# Edits to a minibinder against Stage V sporulation protein S

The target is bacterial Stage V sporulation protein S.

Target sequence: MEFLKVSSKSSPASVAGAIAGMVKDGVPVNMQCVGAGAVNQAIKAVAIARGFLIPTGFDISCAPIFSDILINGESRTAIRLSVYVHHLSIQSSDAAELLKDFQEVC

Starting binder sequence: SAAAFLKVFENPDVIALMEAMDAGDLEGFLRALRRLKRSYRRTGNPEILWVVKPMALYLYQNGYEDEFRRFLREQ

In silico complex, binder last:
């Protein structure tokens, strides 16, 4: 299983983009967070990703679990956030129809 | 692809767009969205549309229909 590694220095917007892209591609999303700062950035990223994904017909949630990892041969406790995808029942709208040819009218 | 999609979120205007959305900053959101539209016109980069189309829908879905329609009409 490949993890999206998040740190306290990660941009929530950039992590949100990764989440959104993986969700849209049907790729499982699992984040690895070491320390409170990393968890904070990952949760903010999930909140931002929801804002982007809901208009496109997806919502997401995440479940935290404890995980042990090795850093320089030493065991460290991390938080793994697994992302669950929920498919929304999206009604067709006038807005969606107007956007179908957006690149053509630009 | 996820890799191409991730790269588009490194665009400063995309970052500004997402931060404005999170902050409830409509004017910042519209400013960033218009900059992305202009960038698409200039470059033809289809990856920009992967963000612009859902975020234009966000305007409509959140009660900003006039802003949505104006955005579609503007250059």

All structures and binding effects described here are computed predictions, not measurements.

## Binder helix 4 and the surface around target Phe52

Weaker or stronger: the binder with P54A?

Prediction: Much stronger. Pro54, in binder helix 4, rests against the target's Phe52 and Thr56, whereas alanine only grazes these and Pro55. Proline lacks the backbone NH that a helix uses for hydrogen bonding, so the gain may come from a more regular helix. Binder helix 1 also picks up target Ser14, Gly17 and more of Ala18, while binder Phe5 leaves target Ala20 and Phe52, and binder Lys53 loses its hydrogen bond to target Gln103. This mutant becomes the parent sequence, the best so far and the basis for further edits.

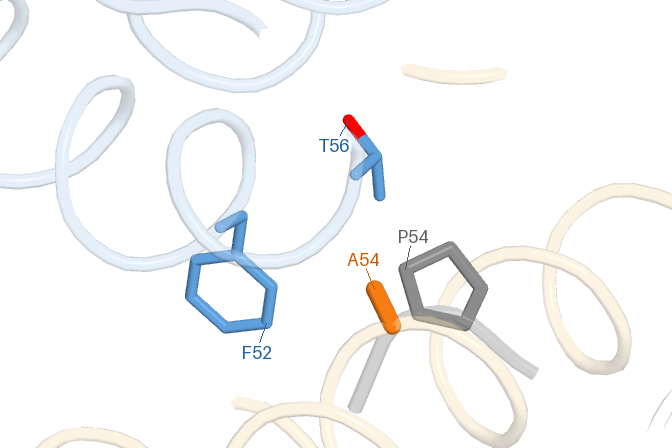
P54A beside target Phe52 and Thr56, with the old side chain in gray, the new one in orange and target residues in blue. In every panel, a dashed line is a polar contact in that particular model; the text goes by what most predictions agree on, which may be fewer bonds.

Is the W50K mutant a better binder than the parent sequence?

Prediction: No, it is far poorer. Binder Trp50 lies against the target's Lys24, Phe52, Leu53 and Thr56, bridging two helices. With lysine, no reliable bound arrangement emerges. A slender chain probably cannot cover the same surface as the indole ring, and its charge may repel target Lys24.

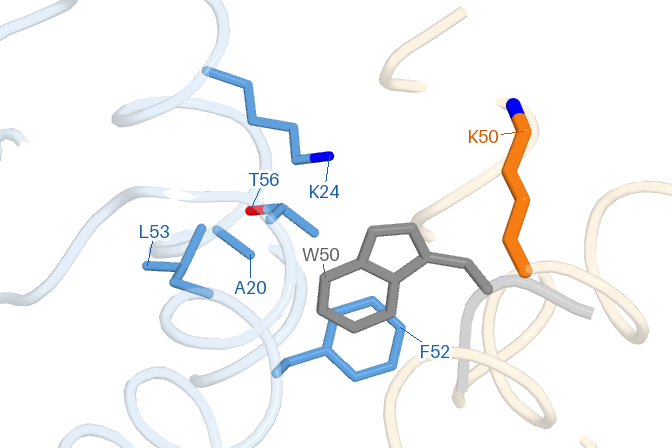
W50K among target Ala20, Lys24, Phe52, Leu53 and Thr56.

Is Q61W likely to harm binding?

Prediction: Yes, severely. Binder Gln61 touches the target's Pro55 and hydrogen-bonds to its backbone. The tryptophan mutant cannot be placed on the target with confidence. Its bulky ring probably fails to reproduce the bond that a flexible amide makes here.

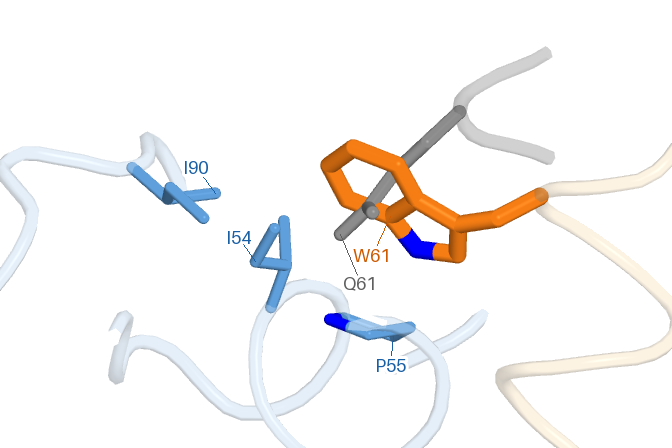
Q61W near target Ile54, Pro55 and Ile90.

Should W50Q take priority when choosing binders to make?

Prediction: No, binding falls steeply. Glutamine replaces the ring that spans the target's Lys24, Phe52, Leu53 and Thr56, and the modelled complex becomes uncertain. Since a neutral side chain fails too, charge alone is unlikely to explain W50K. Both results suggest a need for tryptophan's broad, largely nonpolar face.

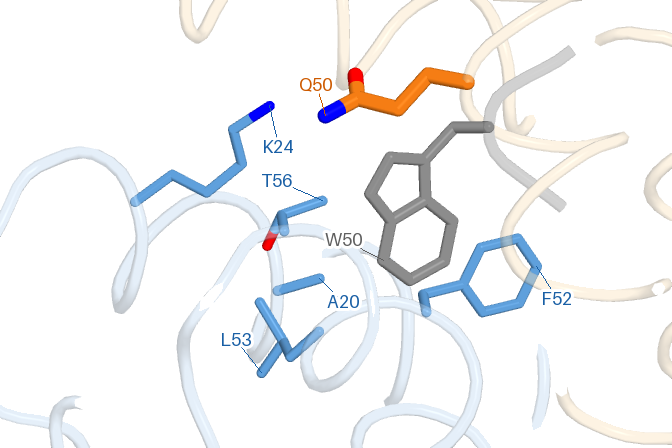
W50Q with target Ala20, Lys24, Phe52, Leu53 and Thr56.

Does A54F make the binder weaker or stronger?

Prediction: Much weaker. Binder Ala54 only brushes the target's Phe52, Pro55 and Thr56, but light contact need not mean there is a cavity to fill. Phenylalanine yields no dependable complex, plausibly because its ring holds helix 4 away from the target. Ala54 stays.

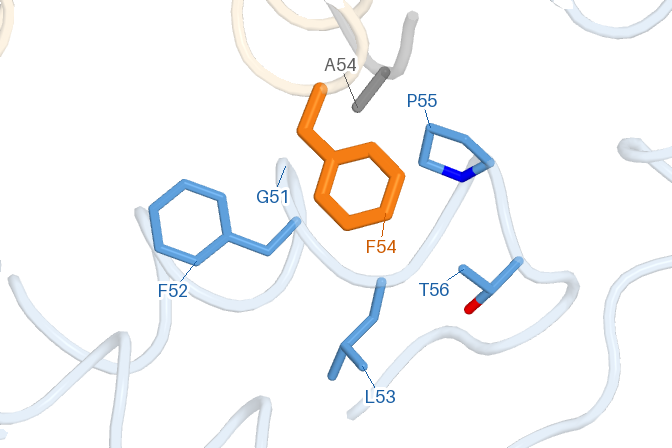
A54F facing target Gly51, Phe52, Leu53, Pro55 and Thr56.

Does M55Q give a better binder than the parent sequence?

Prediction: No, a much poorer one. Binder Met55 presses on the target's Phe52, and with glutamine the binder finds no convincing position. The side chains are similar in length, which points to polarity: an amide is costly to bury against an aromatic ring without hydrogen-bond partners.

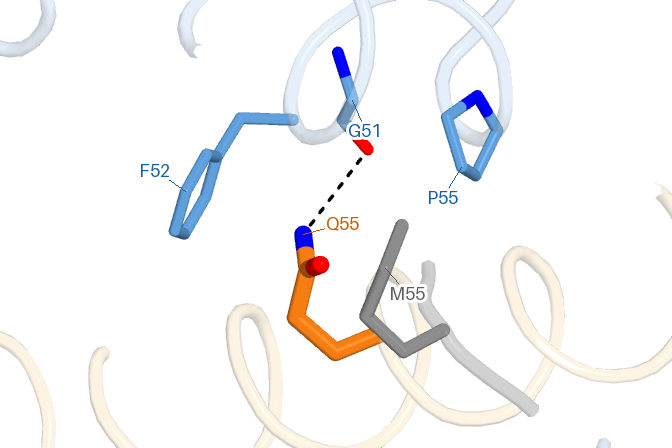
M55Q next to target Gly51, Phe52 and Pro55.

## Binder helix 1 at target Gly17

Is F9H likely to be harmful to binding?

Prediction: Yes, very harmful. Binder Phe9 covers the target's Ala13, Gly17 and Phe52, where glycine's lack of a side chain lets a ring approach closely. Histidine leaves the binding arrangement unresolved. Although aromatic, it is probably too small and polar for this patch.

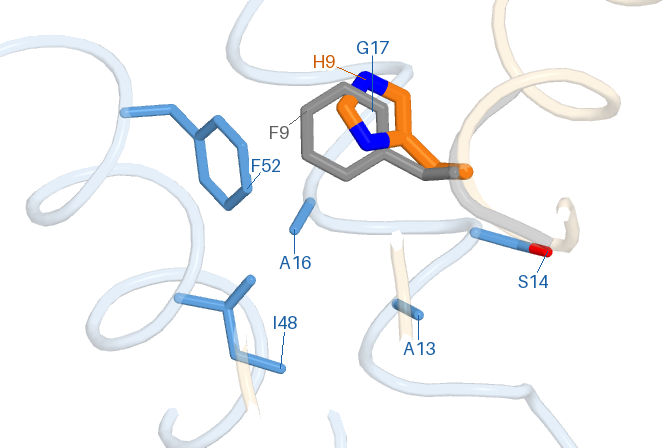
F9H laid onto the parent sequence's pose, near target Ala13, Gly17, Ile48 and Phe52.

## The target's C-terminal helix

Does L49V deserve priority for production?

Prediction: No, binding drops sharply. Binder Leu49 reaches the target's Phe102 and Gln103, while the shorter valine reaches only Gln103. Binder helix 1 also loses contacts with target Ser14, Gly17 and Ala18. Lost packing on the aromatic ring may be responsible, perhaps compounded by valine's lower preference for helices.

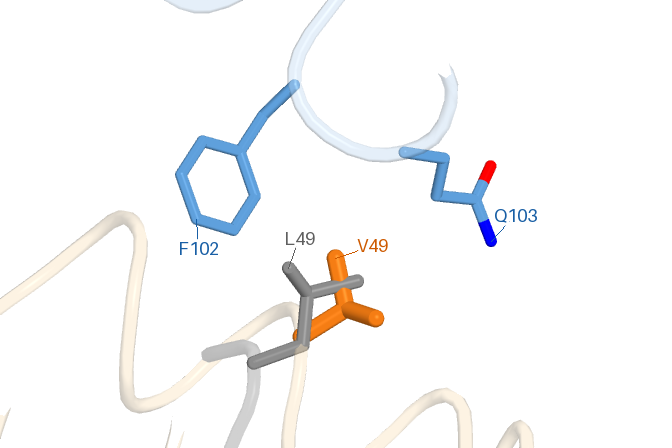
L49V beside target Phe102 and Gln103.

Weaker or stronger: the K37M mutant?

Prediction: Weaker. Lys37, in binder helix 3, lies along the target's Phe102 and Cys106. Methionine keeps the first but misses the second, and binder Arg41 also loses touch with that cysteine. A positive charge may suit this end of the target chain better than a purely nonpolar group, though the contacts show no salt bridge.

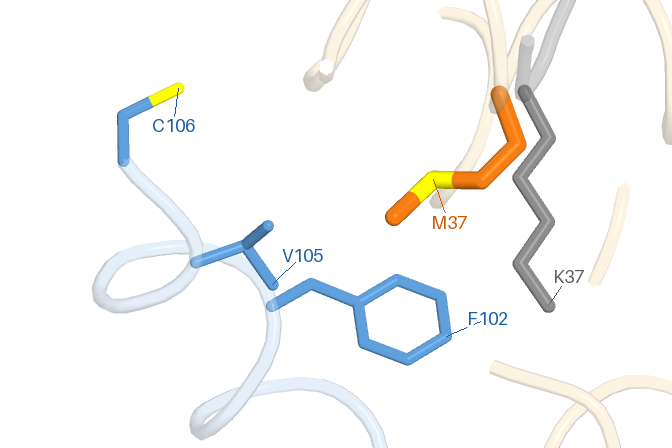
K37M near target Phe102, Val105 and Cys106.

Is the L57Y version a better binder than the parent sequence?

Prediction: No, it is far poorer. Binder Leu57 sits where the target's Pro55 meets Ala95 and Leu99. Tyrosine gives no trustworthy bound structure, suggesting that a wide, rigid ring fits this junction badly. The parent sequence still carries only P54A.

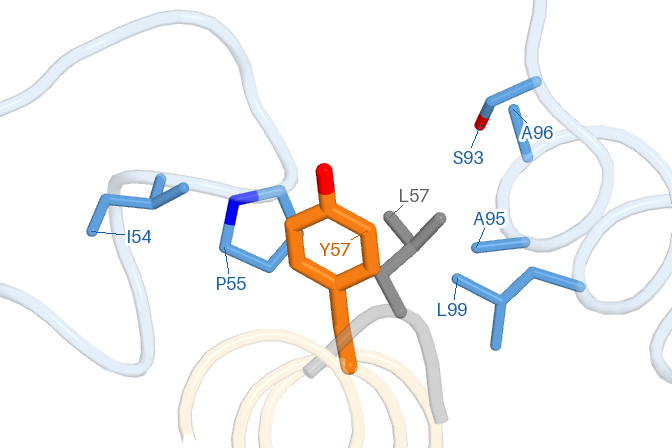
L57Y among target Ile54, Pro55, Ala95, Ala96 and Leu99.

## Binder helix 1 and the adjoining loop

Is N11Q likely to hurt binding?

Prediction: No, it is likely beneficial. Binder Asn11 sits in the loop after helix 1, and neither it nor the slightly longer glutamine makes lasting contact with the target. The contacts do not explain the gain. N11Q joins P54A in the parent sequence.

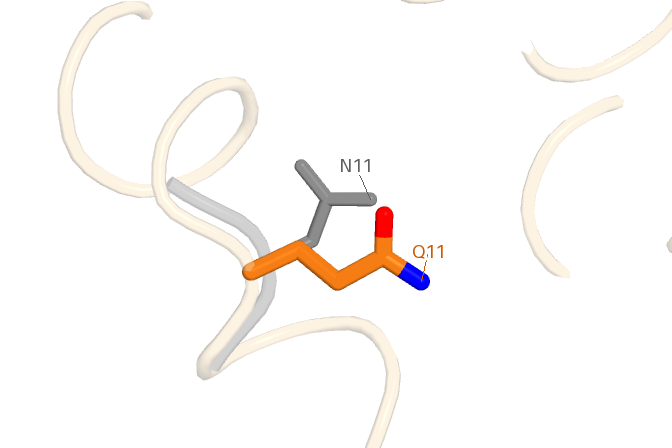
N11Q, with no target residue close enough to be drawn.

Should F9L be high on the list of binders to make?

Prediction: No, binding falls a long way. In the current parent sequence, Phe9 meets the target's Ala16, Gly17 and Phe52. Leucine preserves its nonpolar character, yet the mutant has no well-defined place on the target. Together with F9H, this suggests that the site needs a ring that is both large and hydrophobic.

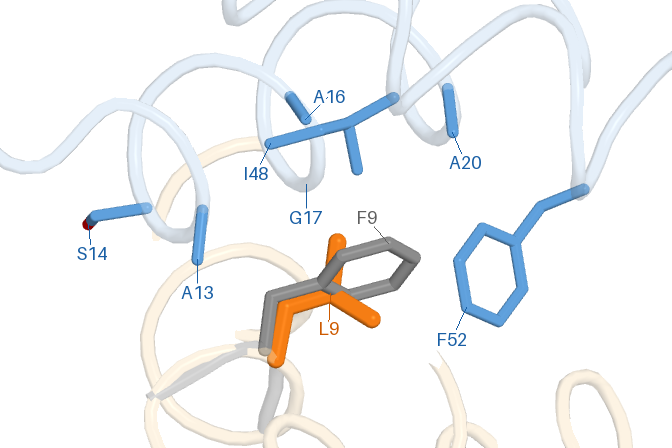
F9L laid onto the parent sequence's pose, near target Ala16, Gly17, Ala20 and Phe52.

Is the binder weaker or stronger with F5M?

Prediction: Much stronger. Binder Met5 touches the target's Gly17, Gly21 and Lys24, just as phenylalanine does, and the new contacts appear elsewhere. The backbone of binder Ser1 hydrogen-bonds to target Asp25, binder Trp50 reaches target Ala20, and binder Lys53 regains its hydrogen bond to target Gln103. Flexible methionine may follow this shallow surface more closely and let the whole binder settle. F5M is carried forward.

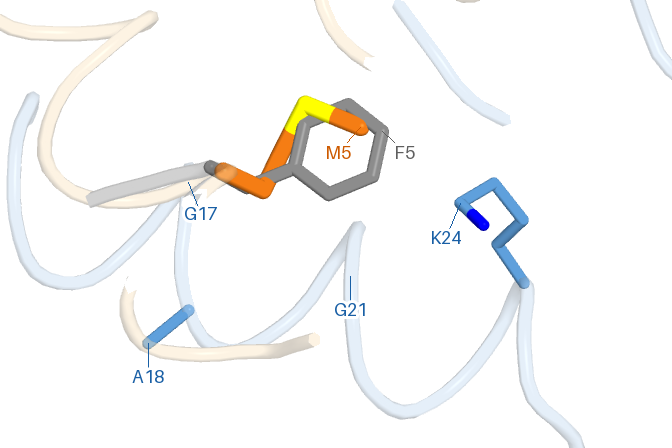
F5M against target Gly17, Ala18, Gly21 and Lys24.

## The patches around target Ala95 and Ile48

Does the L57R mutant bind better than the parent sequence?

Prediction: No, they are on par. Arginine keeps leucine's contacts with the target's Pro55 and Leu99 but gives up Ala95. Binder Tyr60 gains packing and a hydrogen bond with target Asp94, while binder Lys53 loses its bond to target Gln103. Unlike tyrosine's ring, arginine's flexible hydrocarbon stem can probably stand in for leucine while its charge points away. Leu57 stays.

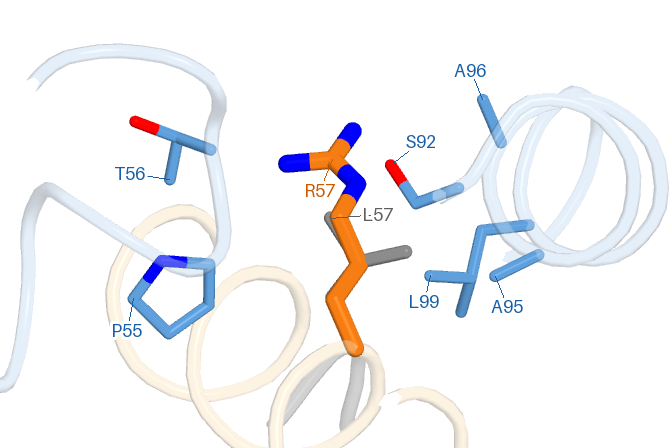
L57R among target Pro55, Thr56, Ala95 and Leu99.

Is M18I likely to damage binding?

Prediction: No, it is likely neutral. In binder helix 2, methionine and isoleucine both contact the target's Ala13, Ile48 and Phe52. Binder Met21 gains contact with target Gly51, and binder Ser1 loses its bond to target Asp25. Either hydrophobic side chain seems to cover this patch adequately, and the parent sequence keeps Met18.

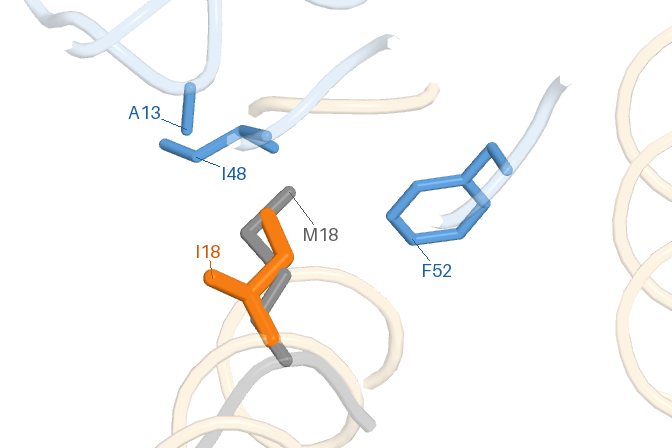
M18I beside target Ala13, Ile48 and Phe52.

Is there reason to prioritize Y60V?

Prediction: None in particular, as binding is about unchanged. Binder Tyr60 rests on the target's Ala95, and valine does the same. The ring and hydroxyl therefore appear to add little in this parent sequence. The edit is not carried forward.

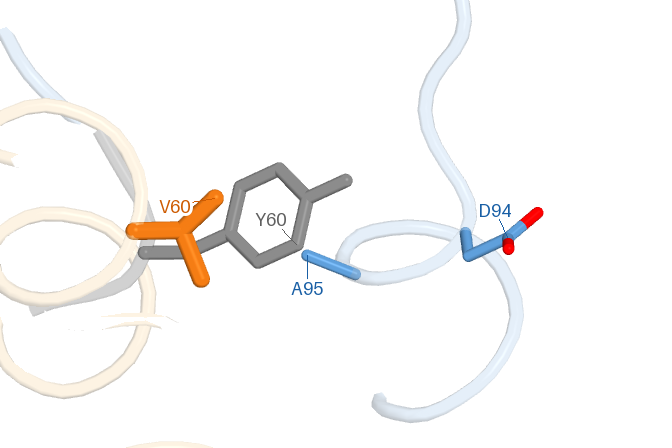
Y60V next to target Asp94 and Ala95.

Weaker or stronger: the binder with F68V?

Prediction: Neither. Phe68, in binder helix 5, lies against the target's Ala95, Leu98 and Leu99, whereas valine only skims Leu98. Binder Lys37 also loses target Cys106, and binder Lys53 its hydrogen bond to target Gln103. The contacts do not explain why these losses cost so little. Phe68 is retained.

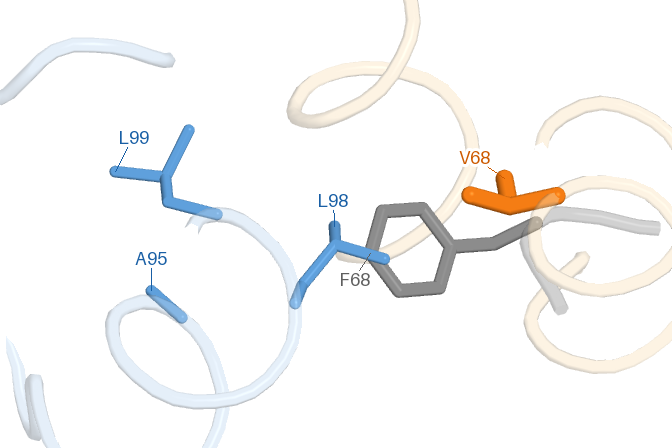
F68V facing target Ala95, Leu98 and Leu99.

## The interface as a whole

The best design is P54A+N11Q+F5M, predicted to bind far better than the starting binder.

Final sequence: SAAAMLKVFEQPDVIALMEAMDAGDLEGFLRALRRLKRSYRRTGNPEILWVVKAMALYLYQNGYEDEFRRFLREQ

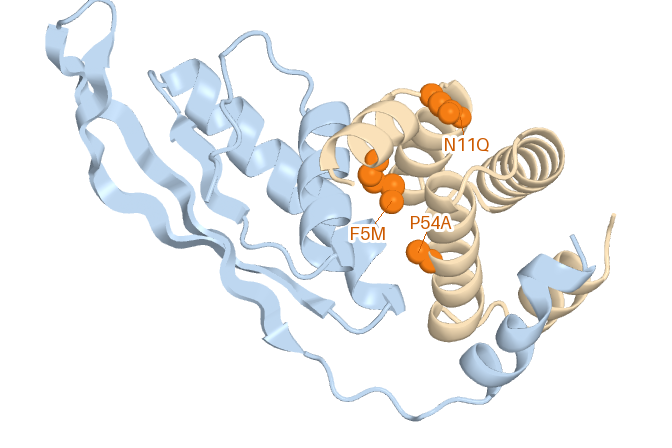
The whole final complex, with the target in pale blue, the binder in pale orange and side chains that differ from the start as orange spheres.

The predictions favor a binder that surrounds the target's Phe52 with nonpolar side chains. Binder Trp50, Phe9 and Met55 appear to carry this region: position 50 favors a broad ring over lysine or glutamine, position 9 phenylalanine over histidine or leucine, and position 55 a hydrophobic chain over an amide. Binder position 18 accepts methionine or isoleucine. Nearby, the binder does best with small, helix-friendly alanine at 54, flexible methionine at 5, and glutamine at 61 to bond with the backbone of target Pro55. Glutamine is also favored at binder position 11, for reasons that remain unclear.

Along the target's C-terminal helix, the predictions favor binder Leu49, long enough to reach target Phe102, and binder Lys37, which also reaches target Cys106. The patch around target Ala95 is more forgiving, accepting arginine at binder position 57 or valine at 60 or 68, each tried alone.

For predicted binding, the choices to avoid in the binder are proline at 54, large rings at 54, 57 or 61, smaller or more polar replacements at 9, 50 or 55, valine at 49 and methionine at 37.